The target was the RacP protein. Its binding site was formed from helices, strands and loops, including an arginine-rich stretch near the N terminus.

Target sequence: MPRAKSRRRKGRPRKKGDAARSHADRLRKVLFEAQGVGLELPQLIRACELTRSQVRSGLAMLRDQCAEKGWPPIVWLLDGGYRFSGDPDLLRTYEIGEIHEHLVEIRRLMTGTVAPHATLHPADKWVAYLVTQLAAVESTLDLLVSSKTS

The starting design was a 91-residue minibinder: MIDEEKAEKVLKEFFELAKESGDYPPYSENAIDRAADDALGYLLDNGVLSEELLTEDYIDKAANVLDEKKVKANDYEKLKEEIFEFVLENQ

Folding the sequences together gives this model.
């Protein structure tokens, strides 16, 4: 029985065919009509008459559409919400924030699994290689995240 | 009925560890959802919540409350307080 831990849905599906396209279209209209004023997720839920899950799915579809069509990407900003933006400063801020999330996940993998693996099997060449590679990735991401100083 | 004292203790422990590790960076779009999911899952693992209560909609509802109250992902004390209140109000 698969009920022992946390919830089972992490990372929602990106494409759901016609439903996701419909959600993306509603989001596009609302975000466009906001004329660059950022909208928080509760505002999107209410304005689009969608659930949180549907907004997340629609945003994923809409981001794919932005990339395909050459539209300004959608960013999320702390204290600023969602908006279309081609502004390089806003794009960088959003990108660094997402990179920081990946840095956290890499650190959790390193401390929670890879380090114990290396301790249990000190002669395992795969884990020795992995430790080296993940340390390099962590260092690179840490430098990127640290480049955003206030 | 949820054991309120246990819930508060378990959530305090969880967010103290999360704060130490920097688990929820503030510019991450999904940090609020992840914090709610992880904290509620930790309550489940510690017997505070049941599997029947901890549904996808329950987690999304908690995340919506955090967003409505403009809780920042790195405000671990506020995360703890609001998730604790949410659990008590939605048992």
């Amino acid at each position: 029985m698969p009920r022992a831990k946390s919830r089972r849905r992490k990372g929602r599906p990106r494409k759901k065919g016609d439903a996701a396209r419909s959600h993306a279209d509603r989001l596009r209209k609302v975000l466009f009509e906001a004329q660059g004023v950022g909208l928080e997720l509760p505002q999107l839920i209410r304005a689009c008459e969608l659930t949180r899950s549907q907004v997340r799915s629609g945003l994923a579809m809409l981001r794919d559409q932005c990339a395909e069509k050459g539209w300004p990407p959608i960013v999320w900003l702390l204290d600023g919400g969602y908006r279309f933006s081609g502004d390089p400063d806003l794009l960088r801020t959003y990108e660094i924030g997402e990179i920081h999330e990946h840095l956290v996940e890499i650190r959790r993998l390193m401390t929670g699994t890879v380090a114990p693996h290396a301790t249990l099997h000190p002669a395992d060449k795969w884990v020795a290689y992995l430790v080296t590679q993940l340390a390099a990735v962590e260092s690179t991401l840490d430098l990127l995240v640290s480049s955003k100083t206030s | 009925m949820i054991d309120e004292e246990k819930a508060e203790k378990v959530l305090k422990e969880f967010f103290e560890l999360a704060k130490e590790s920097g688990d929820y960076p503030p510019y991450s779009e999904n940090a609020i959802d992840r914090a709610a999911d992880d904290a509620l899952g930790y309550l489940l693992d510690n017997g505070v919540l049941s599997e029947e209560l901890l549904t996808e909609d329950y987690i999304d509802k908690a995340a919506n409350v955090l967003d409505e109250k403009k809780v920042k992902a790195n405000d671990y004390e506020k995360l703890k307080e609001e998730i604790f209140e949410f659990v008590l109000e939605n048992q």

All structures and binding outcomes here were predicted by computation rather than measured. Each variant was made from, and compared with, the best design so far, called the parent.

The swap D60R, in the binder's third helix, lowered predicted affinity. Asp60 had formed a salt bridge with target Arg12 and rested against target Arg52, whereas the new arginine only grazed the target's Arg52 and Ser53. A positive side chain was probably unwelcome among these arginines. The starting design remained the parent.

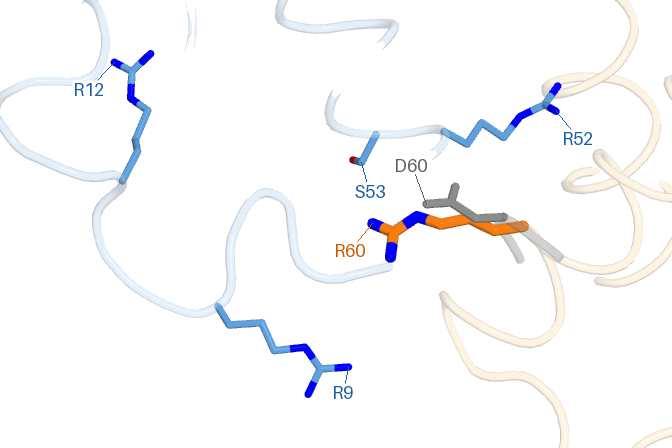
D60R beside target Arg9, Arg12, Arg52 and Ser53, with the old side chain gray, the new one orange and target residues blue. Here and below, any dashes link polar atoms that lie close in one sampled model; only those that persist from model to model count as bonds in the text.

Combining D33N in the second helix with K70R in a loop left predicted affinity about the same. Binder Asp33 had formed salt bridges with target Arg52 and Arg56; asparagine hydrogen-bonded to the former and lay against the latter. Binder Glu29 also lost its bridge to Arg56. Meanwhile, the new Arg70 paired with target Glu40 and Asp79, where lysine had only brushed Glu40. Gains and losses may have cancelled, and neither swap was kept.

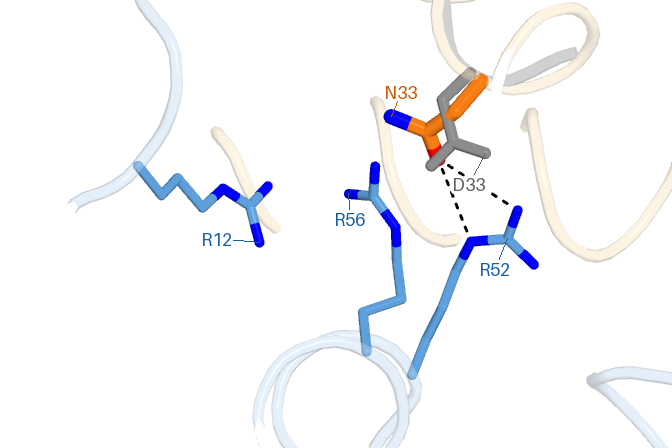
D33N with target Arg12, Arg52 and Arg56.

A variant carrying D45G, in the second helix, and D60S showed little change in predicted affinity. Glycine gave up faint contact with target Ala4 and Lys5, while serine lost the bridge to target Arg12 and scarcely reached Arg52. That bridge therefore seemed dispensable, suggesting that D60R had suffered from the added charge or bulk. The parent was retained.

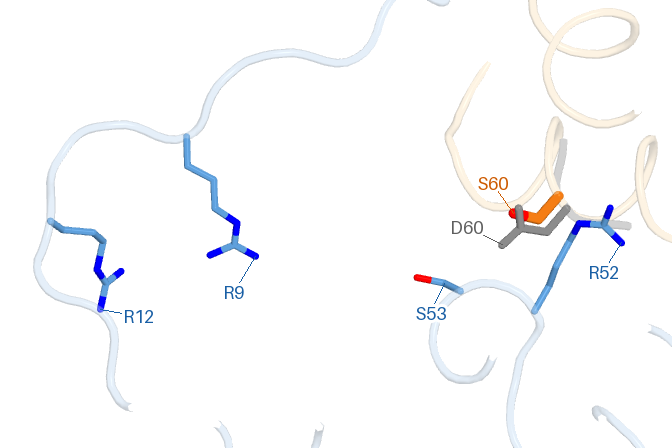
D60S with target Arg9, Arg12, Arg52 and Ser53.

With A63E, in the third helix, predicted affinity was lower. Alanine had sat against target Arg52, and glutamate kept that contact while forming salt bridges with target Arg9 and Arg52. Elsewhere, binder Leu17 and Asp23 gained packing contacts, and binder Asp60 lost its bridge to target Arg12. These contacts did not readily explain the decline, although a larger side chain may have crowded the site. Alanine stayed.

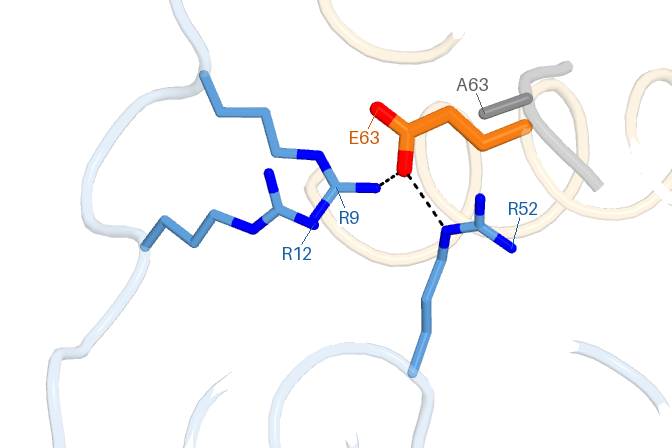
A63E with target Arg9, Arg12 and Arg52.

The swaps P26A and S28A, in the loop before the second helix, together raised predicted affinity. Proline had packed against target Leu78, whereas its replacement only skimmed Leu78 and Trp76. Binder Ala28 still lay against target Glu101 but lacked serine's hydrogen bond to it, and binder Asp60 lost its bridge to target Arg12. The contacts thus offered no clear reason for the gain. The loop may have settled more comfortably, but neither swap could be credited alone. This variant became the parent.

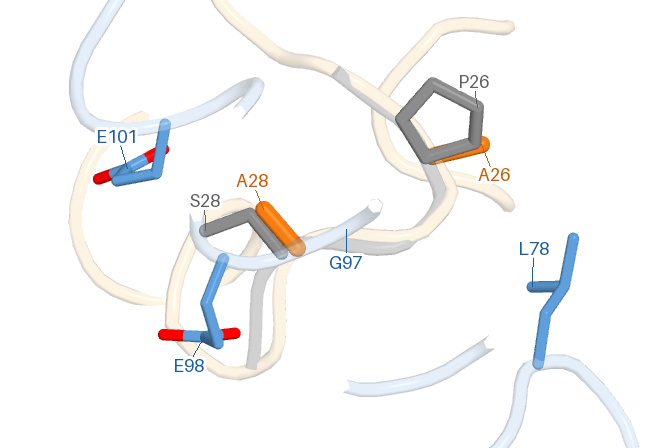
S28A and P26A with target Leu78, Gly97, Glu98 and Glu101.

Pairing E29Q in the same loop with D67E in the third helix made predicted affinity much lower. Binder Glu29 had formed salt bridges with target Arg56 and Arg63 while nestling among Trp76, Tyr82 and Tyr94. Glutamine hydrogen-bonded to the target's Arg63, Tyr82, Tyr94 and Glu98 but, being neutral, could form no salt bridge. Binder Glu67 preserved aspartate's contacts with target Pro42 and Arg52. The missing charge at position 29 was therefore the likelier cause, though the swaps were not tested separately. Both were discarded.

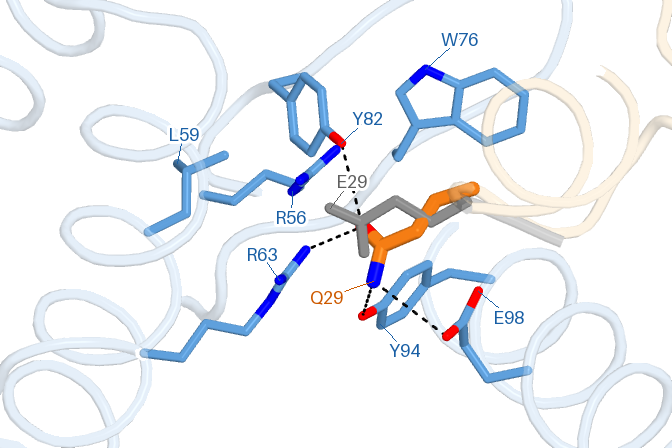
E29Q with target Arg56, Leu59, Arg63, Trp76, Tyr82, Tyr94 and Glu98.

After N64D, in the third helix, predicted affinity was essentially unchanged. A hydrogen bond to target Arg52 became a salt bridge. That arginine already had acidic partners in binder Asp33 and Asp67, so another may have added little. The swap was not carried forward.

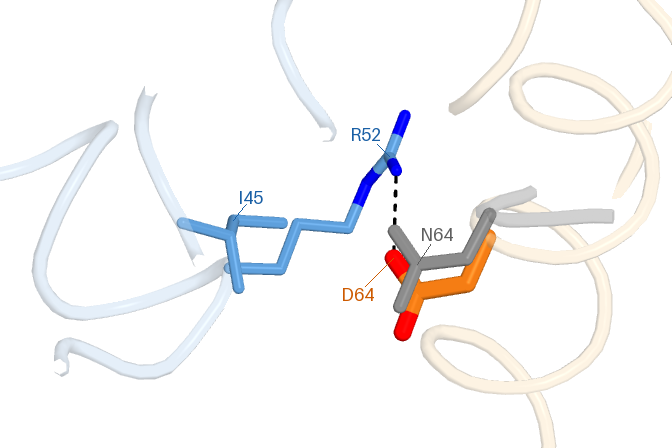
N64D with target Ile45 and Arg52.

The loop swap Y27D gave higher predicted affinity. Tyrosine had leaned on target Leu78, whereas aspartate lay against target Gly97 and His100 and hydrogen-bonded to the histidine. A short polar side chain apparently anchored the loop against this target helix more usefully than the ring had against leucine. This variant, which also carried P26A and S28A, became the parent.

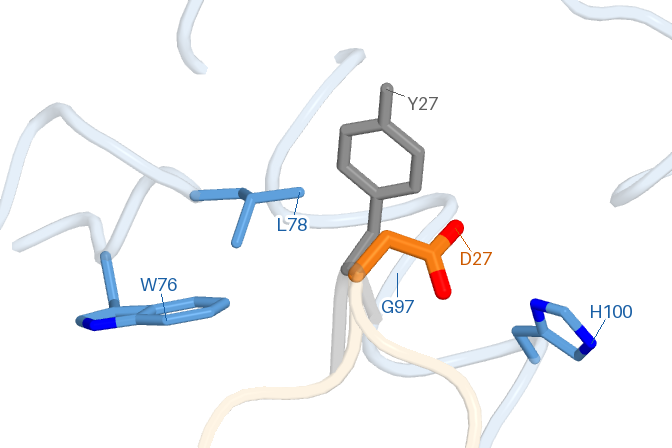
Y27D with target Trp76, Leu78, Gly97 and His100.

Lengthening that side chain with D27E made no appreciable difference to predicted affinity. Glutamate lost the hydrogen bond and made only glancing contact with target Trp76, Gly97 and His100. The hydrogen bond was therefore unlikely to be the whole explanation for the preceding gain; the negative charge or the removal of tyrosine may have mattered more. The parent kept Asp27.

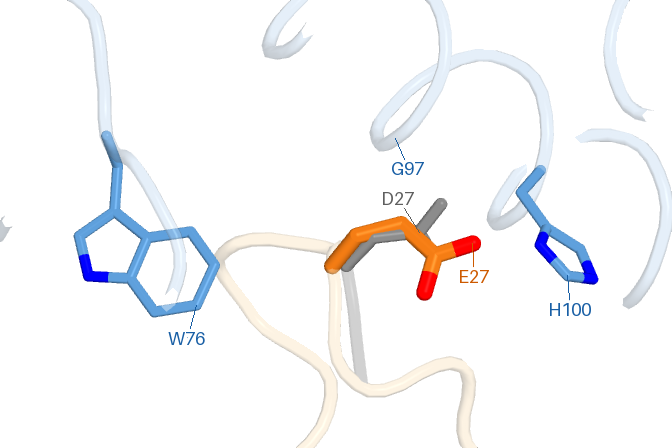
D27E with target Trp76, Gly97 and His100.

The charge reversal K61E, in the third helix, left predicted affinity near the parent's. Neither side chain touched the target consistently, which probably explained the indifference. Binder Asp37 lost its packing and salt bridge with target Arg8 at no evident cost. The swap was set aside.

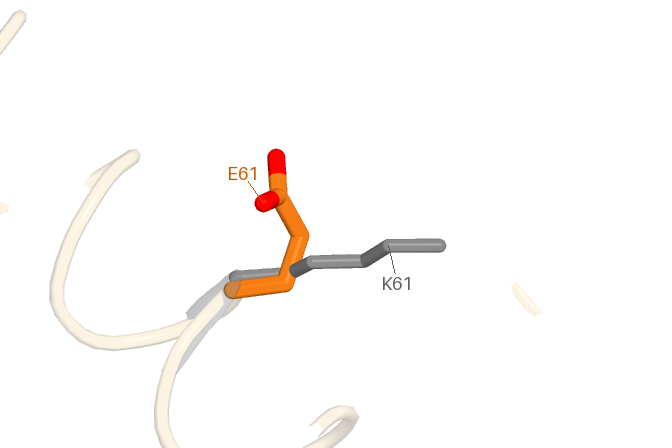
K61E, with no target residue close enough to be drawn.

For E56A, also in the third helix, predicted affinity held roughly steady. Glutamate's salt bridge with target Arg9 gave way to simple packing by alanine. Binder Asp23 gained a bridge to target Arg3, and binder Asp37 came against target Arg7, so the target's N-terminal stretch may have compensated by finding other partners. The parent stood.

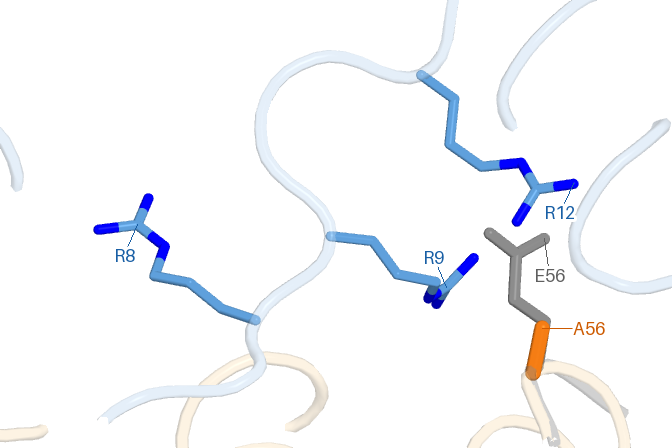
E56A with target Arg8, Arg9 and Arg12.

The variant with N74D, in the loop after the third helix, had about the same predicted affinity as its parent. Neither asparagine nor aspartate made lasting contact with the target. Negative charge away from the interface seemed to offer little, and the swap was dropped.

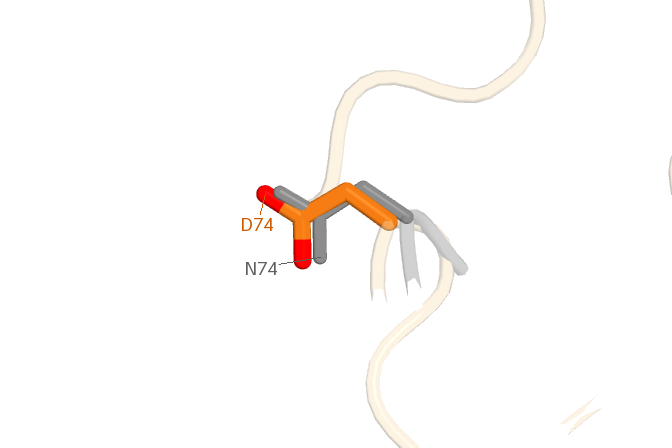
N74D, with no target residue near enough to be shown.

Introducing N64Q and D67W together in the third helix lowered predicted affinity sharply. Glutamine preserved the hydrogen bond to target Arg52. Tryptophan packed against target Leu41, Pro42 and Trp76 but forfeited aspartate's salt bridge with Arg52, and binder Ala63 also lost contact with that arginine. Added hydrophobic contact apparently could not repay the disruption around Arg52, although a contribution from N64Q could not be excluded. Neither swap was kept.

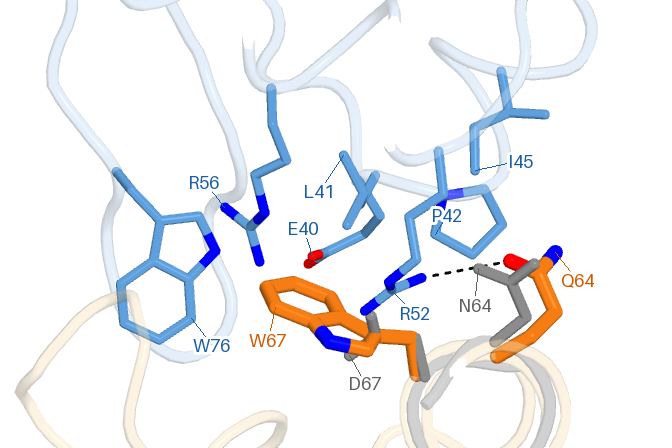
D67W and N64Q with target Glu40, Leu41, Pro42, Ile45, Arg52, Arg56 and Trp76.

With R34Y, in the second helix, predicted affinity barely moved. Arginine had formed a salt bridge with target Glu101 but also sat near the like charge of target Arg108. Tyrosine instead rested against the target's Arg9 and Glu101. Losing an attraction and a repulsion together may have been an even trade, and the parent was unchanged.

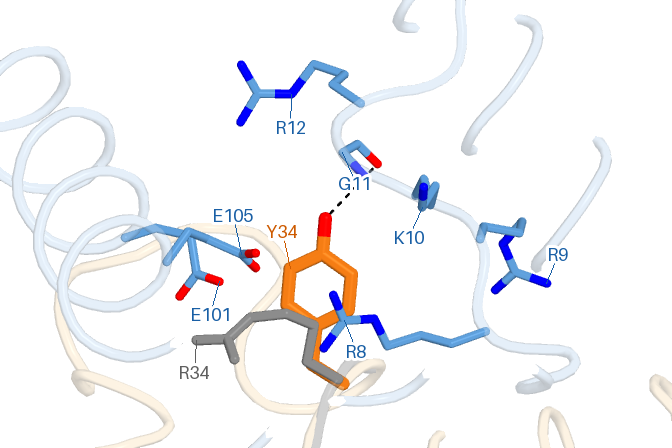
R34Y with target Arg8, Arg9, Lys10, Gly11, Arg12, Glu101 and Glu105.

The combination of E20K, in the first helix, and R34N gave a predicted affinity similar to the parent's. Binder position 20 had no stable target contact before or after. Binder Asn34 replaced the salt bridge to target Glu101 with a hydrogen bond and touched target Arg9, again suggesting a tolerant position. These swaps were not adopted.

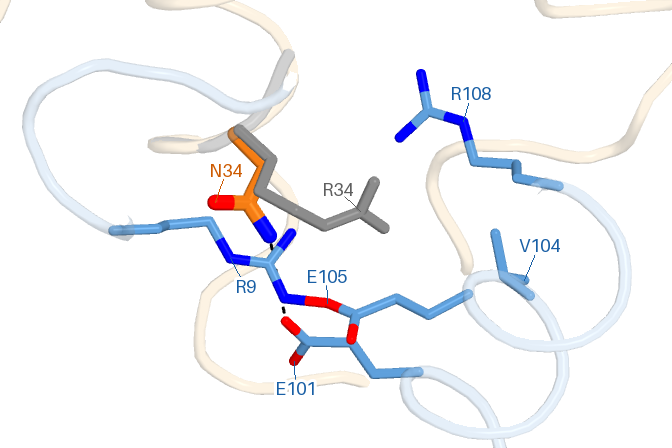
R34N with target Arg9, Glu101, Val104, Glu105 and Arg108.

The best design overall carried P26A, S28A and Y27D, and its predicted affinity was much higher than that of the starting design. Its interface was modelled with confidence.

Final sequence: MIDEEKAEKVLKEFFELAKESGDYPADAENAIDRAADDALGYLLDNGVLSEELLTEDYIDKAANVLDEKKVKANDYEKLKEEIFEFVLENQ

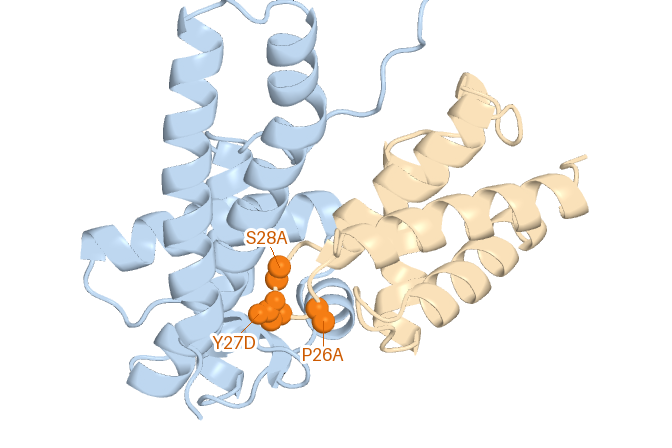
The final complex, with the target pale blue, the binder pale orange and the side chains changed by P26A, S28A and Y27D as orange spheres.

The predictions favored a binder that met RacP's arginines with well-placed acidic side chains. Binder Glu29 reached target Arg56 and Arg63 from an aromatic pocket, binder Asp33 paired with target Arg52 and Arg56, and binder Ala63, Asn64 and Asp67 gathered around Arg52. Farther out, binder Asp38 and Glu68 paired with target Arg108 and Arg46, respectively. In the binder's loop, Pro25 lay against target His100 and Val104, and the favored arrangement was an acidic residue at 27 flanked by alanines.

Binder positions 34, 56, 61 and 74 tolerated the swaps tried, and position 64 accepted aspartate without benefit. The predictions disfavored arginine at 60 and glutamate in place of the small alanine at 63, so additional salt bridges were no guarantee of improvement. They weighed most heavily against the paired swaps that removed the negative charge at 29 or put a bulky aromatic residue at 67.